The target was the crossover junction endodeoxyribonuclease RuvC from a Gammaproteobacteria bacterium.

Target sequence: MHNVGRLCIVTVVLGIDPGSRSTGYGIVDYSISHLKYVSSGAIQTTGSDFFLRLKDIYEGIDLVLSEITADECAVEGVFVAENPNTALKLGQARGAALAAVLAHNLPVYEHATRRVKKTVVGTGSATKDQVGYMVKQTLQIEGKLSVDAADALAVAICHARSFPLRDNSFNPSGATRDFLRR

Starting minibinder: SEVARLIARKGREAAELTRRGASYRELARAAEELYEVVKKQPTEEAALQAFFDFLDTFLRGTGGASESNLREMRRLLKQTLRRLSEFFAAQ

Modelled complex:
Amino acid sequence: MHNVGRLCIVTVVLGIDPGSRSTGYGIVDYSISHLKYVSSGAIQTTGSDFFLRLKDIYEGIDLVLSEITADECAVEGVFVAENPNTALKLGQARGAALAAVLAHNLPVYEHATRRVKKTVVGTGSATKDQVGYMVKQTLQIEGKLSVDAADALAVAICHARSFPLRDNSFNPSGATRDFLRR
Amino acid sequence: SEVARLIARKGREAAELTRRGASYRELARAAEELYEVVKKQPTEEAALQAFFDFLDTFLRGTGGASESNLREMRRLLKQTLRRLSEFFAAQ
């Protein structure tokens, strides 16, 4: 039996905050023992043609996933909007983003908005300013962070903290441990 | 035991699939078959033991596999482990 530490599975998760004009993305690297910022940004769409904006969203997420190897994707669950037309457009933007994710063979996990806020801030009723502040503190981000990128990172943080904690003292071989850490 | 032999066989089969560059769907099927066998273990500890026995056998057989195929199988196995964790947490 090797005299090595406990199992440490490192996972890279892409969080997405869909929007027809601006789609946020945030990437974190996590295990049972750490949570680390990797990258974030927003895909800005321009132009009056809504369908071409969907293409921009797809291509933007595709580019991110071509440059950064991810293991999983996390998004907020979407329930109710005041305006049916706005809800439809948001759903289509979300579909474009997730189609790019699925083209890269990533599993997609949904997290309720209230749970995202509770996990990141401690209350399900958190404001966007509170979410942005806590994201920067949690990931030790210095400098500016757009609202869309912060919201995407919040989903990714929520996902990473939903990893089940185990009380098991399993000690796999060194090769197995190294494989799962990549 | 019977489970141990089955796990070793599945590990060798998964390694062969990975070495020869099998399609994503073939790799995903192998991971799903592993999940179905391992989730039937009586405890989470037994399930984790079986999963890591599979992985030991798999890794012994992946010499010559492309980095791309290893990465895809690694992703699928990480997902399998999360699914097992969620399954036993729900018990």

Every structure and binding effect described here was computed rather than measured.

## Candidate 1: Lys78Arg

Lys78Arg, it seemed, left predicted affinity far lower. On binder helix 4, Lys78 had lain against target Ile9 and Leu180, formed a salt bridge with Asp71 and hydrogen-bonded to the backbones of Val10 and Arg182. Arginine kept the charge but gave no reliable pose, perhaps because its broader head could not fit among those partners.

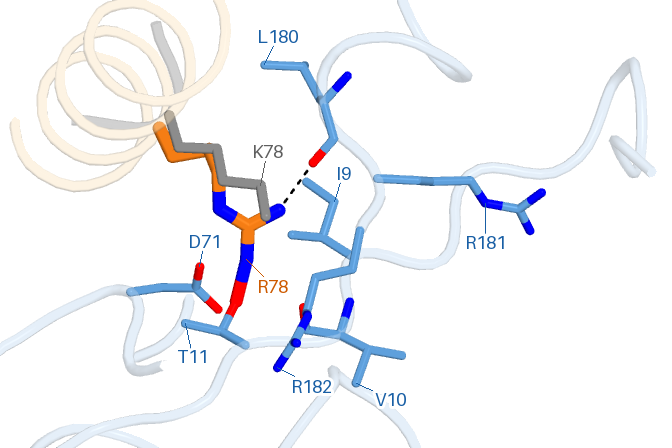
Lys78Arg, with the old side chain gray, the new one orange and target residues, including Ile9, Val10, Asp71 and Arg182, blue. In every panel, a dashed line is a polar contact in that particular model; the discussion ignores those that don't recur across predictions.

## Candidate 2: Arg74Phe

With Arg74Phe, the binder was predicted to bind far less strongly. Arg74, on helix 4, had rested against target Phe179 and Arg182, hydrogen-bonding to the latter's backbone despite their like charges. Phenylalanine removed the charge but could not donate that bond, and no dependable complex emerged.

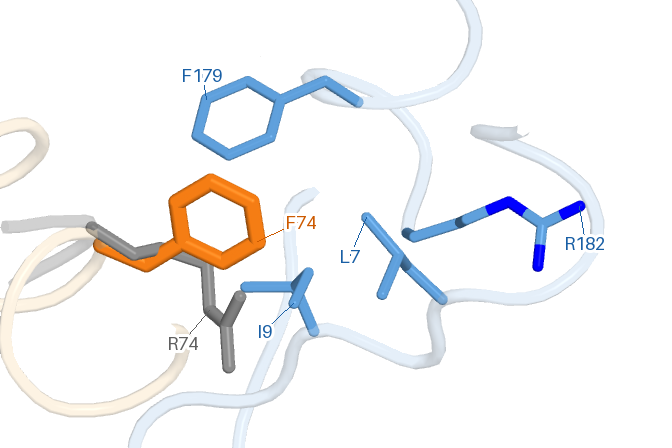
Arg74Phe near target Leu7, Ile9, Phe179 and Arg182.

## Candidate 3: Glu44Trp + Arg82Trp

Carrying Glu44Trp + Arg82Trp, the modelled binder bound less readily. Position 44, on helix 3, traded a salt bridge with target Arg166 for contact with Leu165. On helix 4, Trp82 spread across target Tyr109, His159, Phe163 and their neighbours, but gave up arginine's bonds to Tyr30 and Glu72. The added surface apparently did not repay the lost polar pairings.

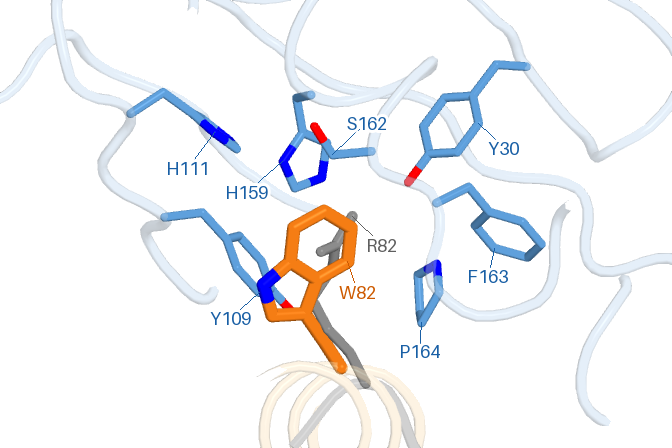
Arg82Trp among target Tyr30, Tyr109, His159 and Phe163.

## Candidate 4: Glu45Leu + Arg74Phe

What Glu45Leu + Arg74Phe did to predicted binding was weaken it sharply, leaving the pose uncertain. Glu45, on binder helix 3, had made no lasting target contact. Arg74Phe had already fared badly alone, and the leucine did not rescue it.

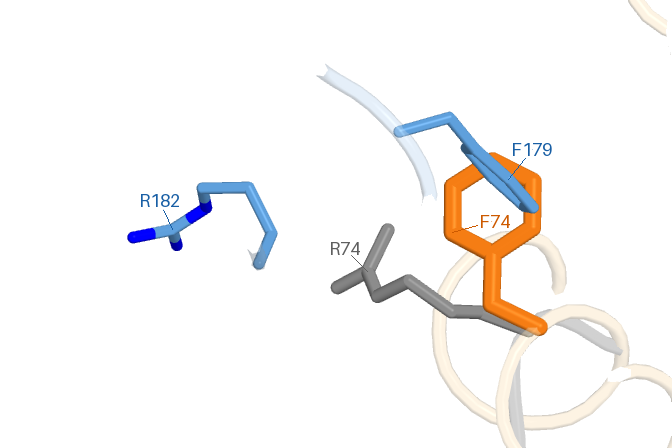
Arg74Phe, laid onto the earlier design's pose, beside target Phe179 and Arg182.

## Candidate 5: Glu44Ala + Arg74Met

For Glu44Ala + Arg74Met, the prediction was greatly reduced binding, with no settled placement. Alanine could not pair with target Arg166, and methionine, though long and flexible, could not donate a hydrogen bond to the target's Arg182 backbone. Either loss may have mattered.

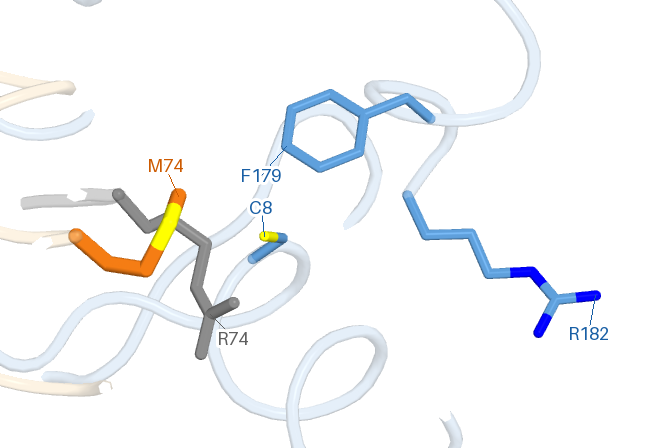
Arg74Met near target Cys8, Phe179 and Arg182.

## Candidate 6: Tyr24Gly

Checked in silico, Tyr24Gly looked like a major downgrade. Tyr24 had reached from binder helix 2 to target Asn105, and without it the complex became uncertain. Glycine removed the ring and may also have loosened the helix.

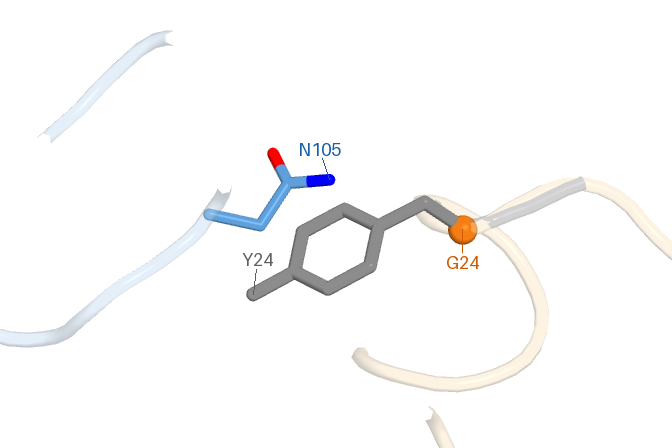
Tyr24Gly, laid onto the earlier design's pose, beside target Asn105.

## Candidate 7: Arg74Lys

Arg74Lys appeared to leave computed affinity lower. Lysine still touched target Phe179 and Arg182 and hydrogen-bonded to their backbones, but binder Asp56 lost its bond to target Thr176. Unlike the phenylalanine and methionine variants, this one kept a defined pose, suggesting that a positive hydrogen-bond donor suited the site, with arginine the better fit.

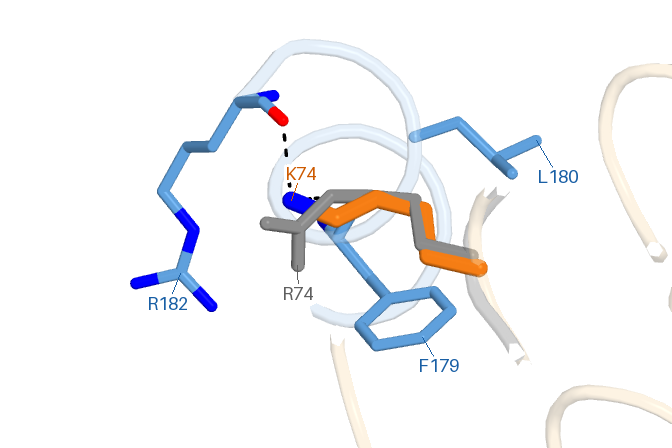
Arg74Lys with target Phe179, Leu180 and Arg182.

## Candidate 8: Ser85Ala

Edited by Ser85Ala, the binder was expected to bind more strongly. This helix 4 position gave up a hydrogen bond to target Arg166 and settled against Pro164 and Leu165. Binder Leu77 also gained contact with target Phe179, binder Glu86 met target Pro164, and binder Arg82 hydrogen-bonded to target His159. Alanine probably suited both the helix and the nonpolar stretch of target loop. This became the current lead.

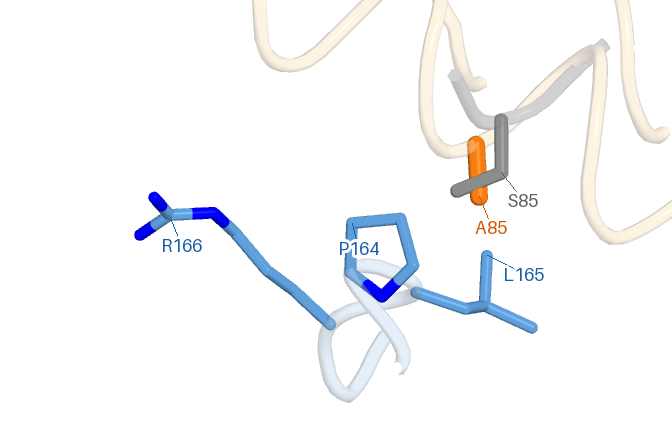
Ser85Ala beside target Pro164, Leu165 and Arg166.

## Candidate 9: Arg75His + Glu86Leu

Given Arg75His + Glu86Leu, both on helix 4, the current lead was predicted to bind far less readily and lost any convincing pose. Binder Arg75 had hydrogen-bonded to the backbones of target Ala70 and His104, while binder Glu86 had touched target Pro164. Histidine was plausibly too short to bridge those backbones, though the swaps were not separated.

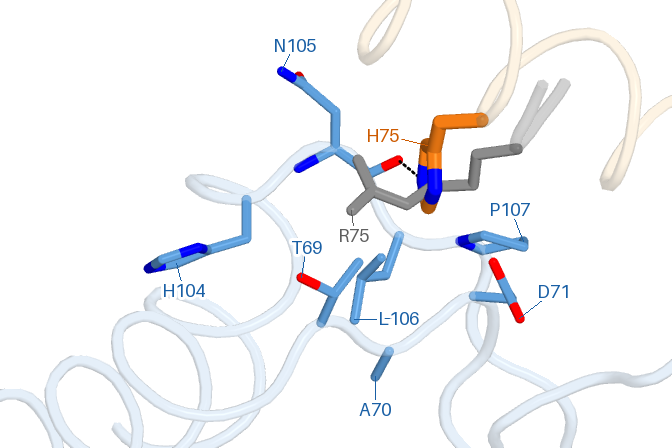
Arg75His among target Ala70, Asp71, His104 and Leu106.

## Candidate 10: Leu48Gly + Glu86Lys

The computed effect of Leu48Gly + Glu86Lys was to weaken binding greatly. Glycine removed the helix 3 side chain that had leaned on target Leu165, while lysine reversed the charge beside target Pro164. With no trustworthy structure, their shares of the loss stayed unclear.

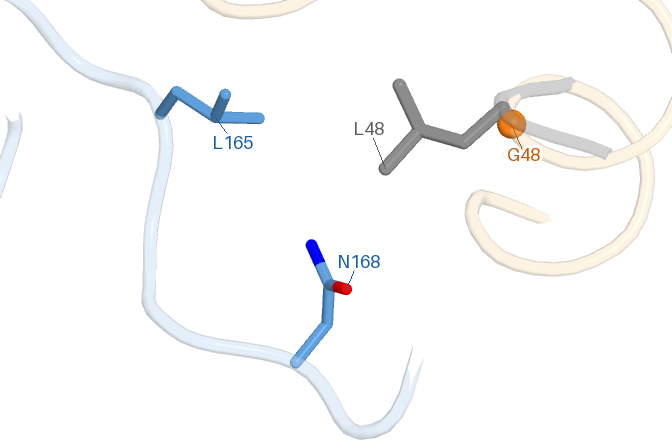
Leu48Gly, laid onto the earlier design's pose, near target Leu165 and Asn168.

## Candidate 11: Gln49Ile

On Gln49Ile, the predicted call was much reduced binding. The helix 3 glutamine had only grazed target Phe170, and isoleucine made fuller contact. However, binder Asp56, Arg71 and Arg75 lost their respective contacts with target Thr176, Thr69 and Asp71. The local gain may have shifted how the whole binder sat.

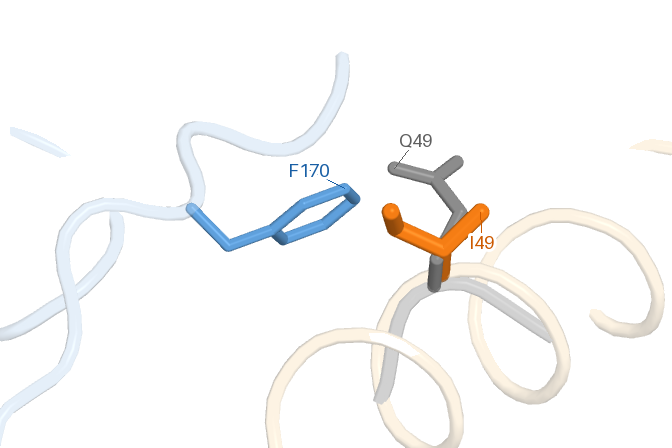
Gln49Ile beside target Phe170.

## Candidate 12: Leu48Phe + Leu81Val

In silico, Leu48Phe + Leu81Val looked like an upgrade. Binder Phe48 kept contact with target Leu165 and also reached Phe170. On helix 4, the smaller Val81 still met target Ile9, though binder Leu77 drew away from target Phe179. Ring-against-ring packing was a plausible explanation, but neither swap was tried alone. Both joined Ser85Ala in the current lead.

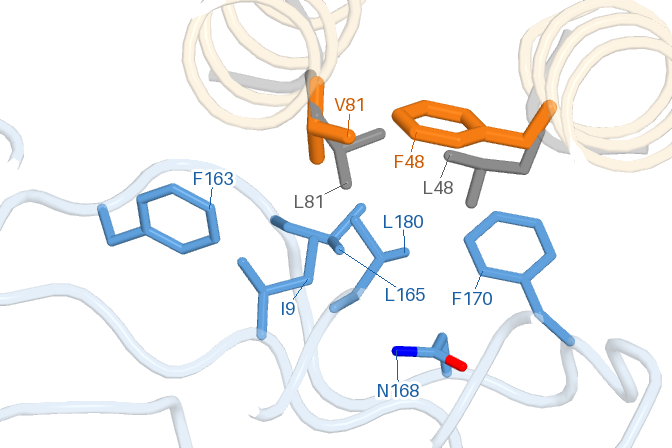
Leu48Phe + Leu81Val with target Ile9, Leu165, Phe170 and Leu180.

## Candidate 13: Phe52Asp + Arg75Gly

Phe52Asp + Arg75Gly seemed to leave modelled affinity far lower. Phe52, on helix 3, had nestled among target Leu7, Phe170 and Pro172. Aspartate kept the proline contact and hydrogen-bonded to target Ser173 and Thr176, which binder Asp56 relinquished. Gly75 replaced arginine's contacts with a backbone hydrogen bond to target Tyr109, and binder Arg82 lost its salt bridge to target Glu72. Charge in a greasy patch and the missing arginine could each have contributed.

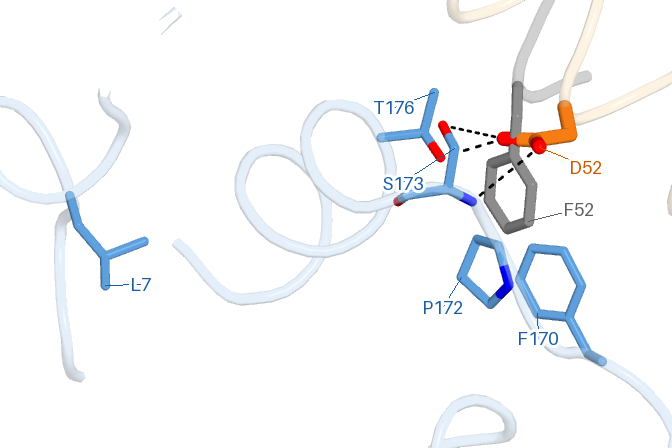
Phe52Asp among target Leu7, Phe170, Pro172, Ser173 and Thr176.

## Candidate 14: Phe48Tyr

With Phe48Tyr, the binder was predicted to bind about as strongly. The ring still lay against target Leu165 and Phe170, though binder Arg82 lost touch with target Pro164. The hydroxyl offered no evident benefit, and the current lead kept Phe48.

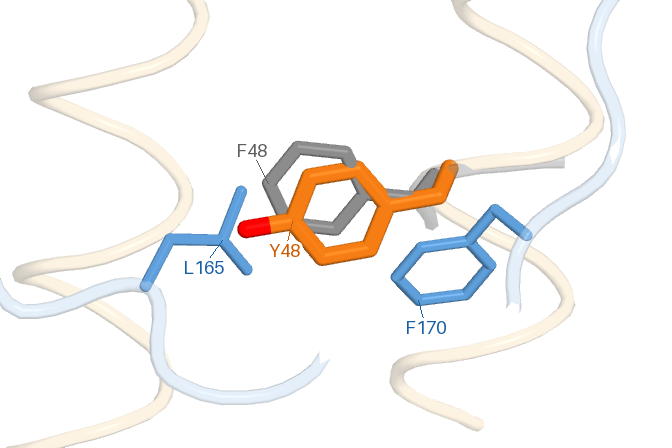
Phe48Tyr beside target Leu165 and Phe170.

## Candidate 15: Tyr24Arg

Bearing Tyr24Arg, the modelled binder bound far less readily and could not be placed reliably. A long, charged side chain thus fared badly, as glycine had. The ring may have mattered for shape or for the binder's own fold, since its contact with target Asn105 hardly explained losses this large.

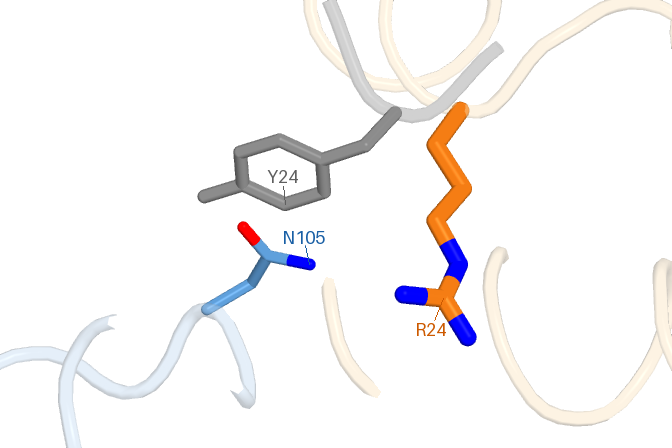
Tyr24Arg beside target Asn105.

## Candidate 16: Asp56Asn + Glu86Met

What Asp56Asn + Glu86Met did was weaken computed binding severely. On helix 3, Asn56 kept the hydrogen bond to target Ser173 but not Thr176, perhaps because an amide accepts such bonds less well than a carboxylate. Position 86 moved from target Pro164 to Phe163, and binder Arg82 and Ala85 also left that proline. Either swap could have been responsible.

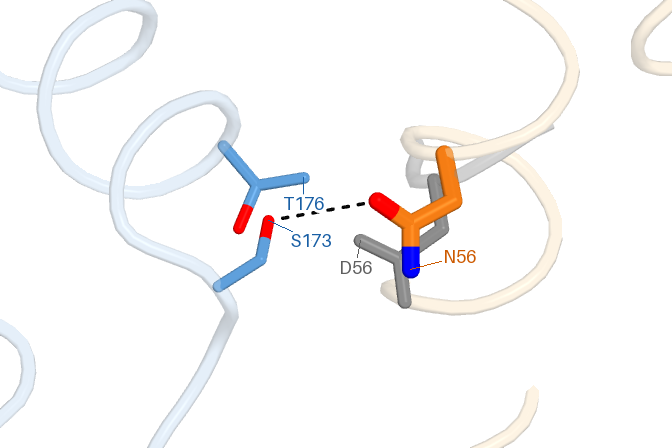
Asp56Asn with target Ser173 and Thr176.

## Candidate 17: Gln79Val

For Gln79Val, the prediction was reduced binding. Both side chains sat against target Pro107, so the contacts did not explain the drop. Valine's weak preference for helices may have counted against it in binder helix 4.

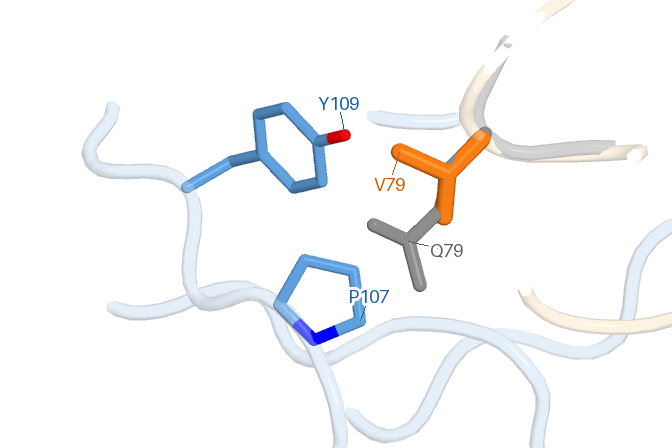
Gln79Val near target Pro107 and Tyr109.

## The final design

The best design was candidate 12, carrying Leu48Phe + Leu81Val + Ser85Ala. It was predicted to bind far better than the start, through a confidently modelled interface.

Final sequence: SEVARLIARKGREAAELTRRGASYRELARAAEELYEVVKKQPTEEAAFQAFFDFLDTFLRGTGGASESNLREMRRLLKQTVRRLAEFFAAQ

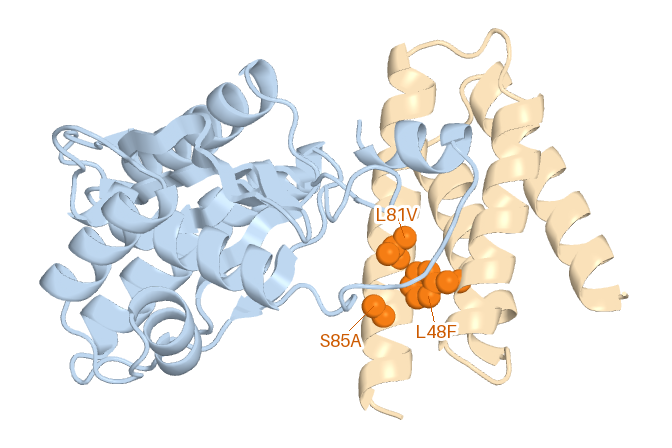
The final complex, with the target pale blue, the binder pale orange and the side chains from Leu48Phe + Leu81Val + Ser85Ala as orange spheres.

## What this target wants

The predictions favored a hydrophobic face on binder helix 3. Phenylalanine or tyrosine at 48, together with Phe52, covered the patch around target Phe170, while binder Leu55, Phe58 and Leu59, never varied, met target Phe179. Beside them, binder Asp56 supplied an acceptor for target Ser173 and Thr176.

On helix 4 they favored long, positive side chains: Arg74, Arg75 and Lys78 to bond with the target's backbone, and Lys78 and Arg82 to pair with target Asp71 and Glu72. Small, nonpolar Ala85 suited target Pro164 and Leu165, and valine sufficed at binder position 81. Binder Tyr24 and Gln79 did better than the replacements tried.

The predictions argued against exchanging lysine and arginine at 74 or 78, introducing glycine at interface helix positions, and trading charged anchors for hydrophobic bulk, though some of that evidence came from paired swaps. Added nonpolar contact was favored only where the main polar network survived.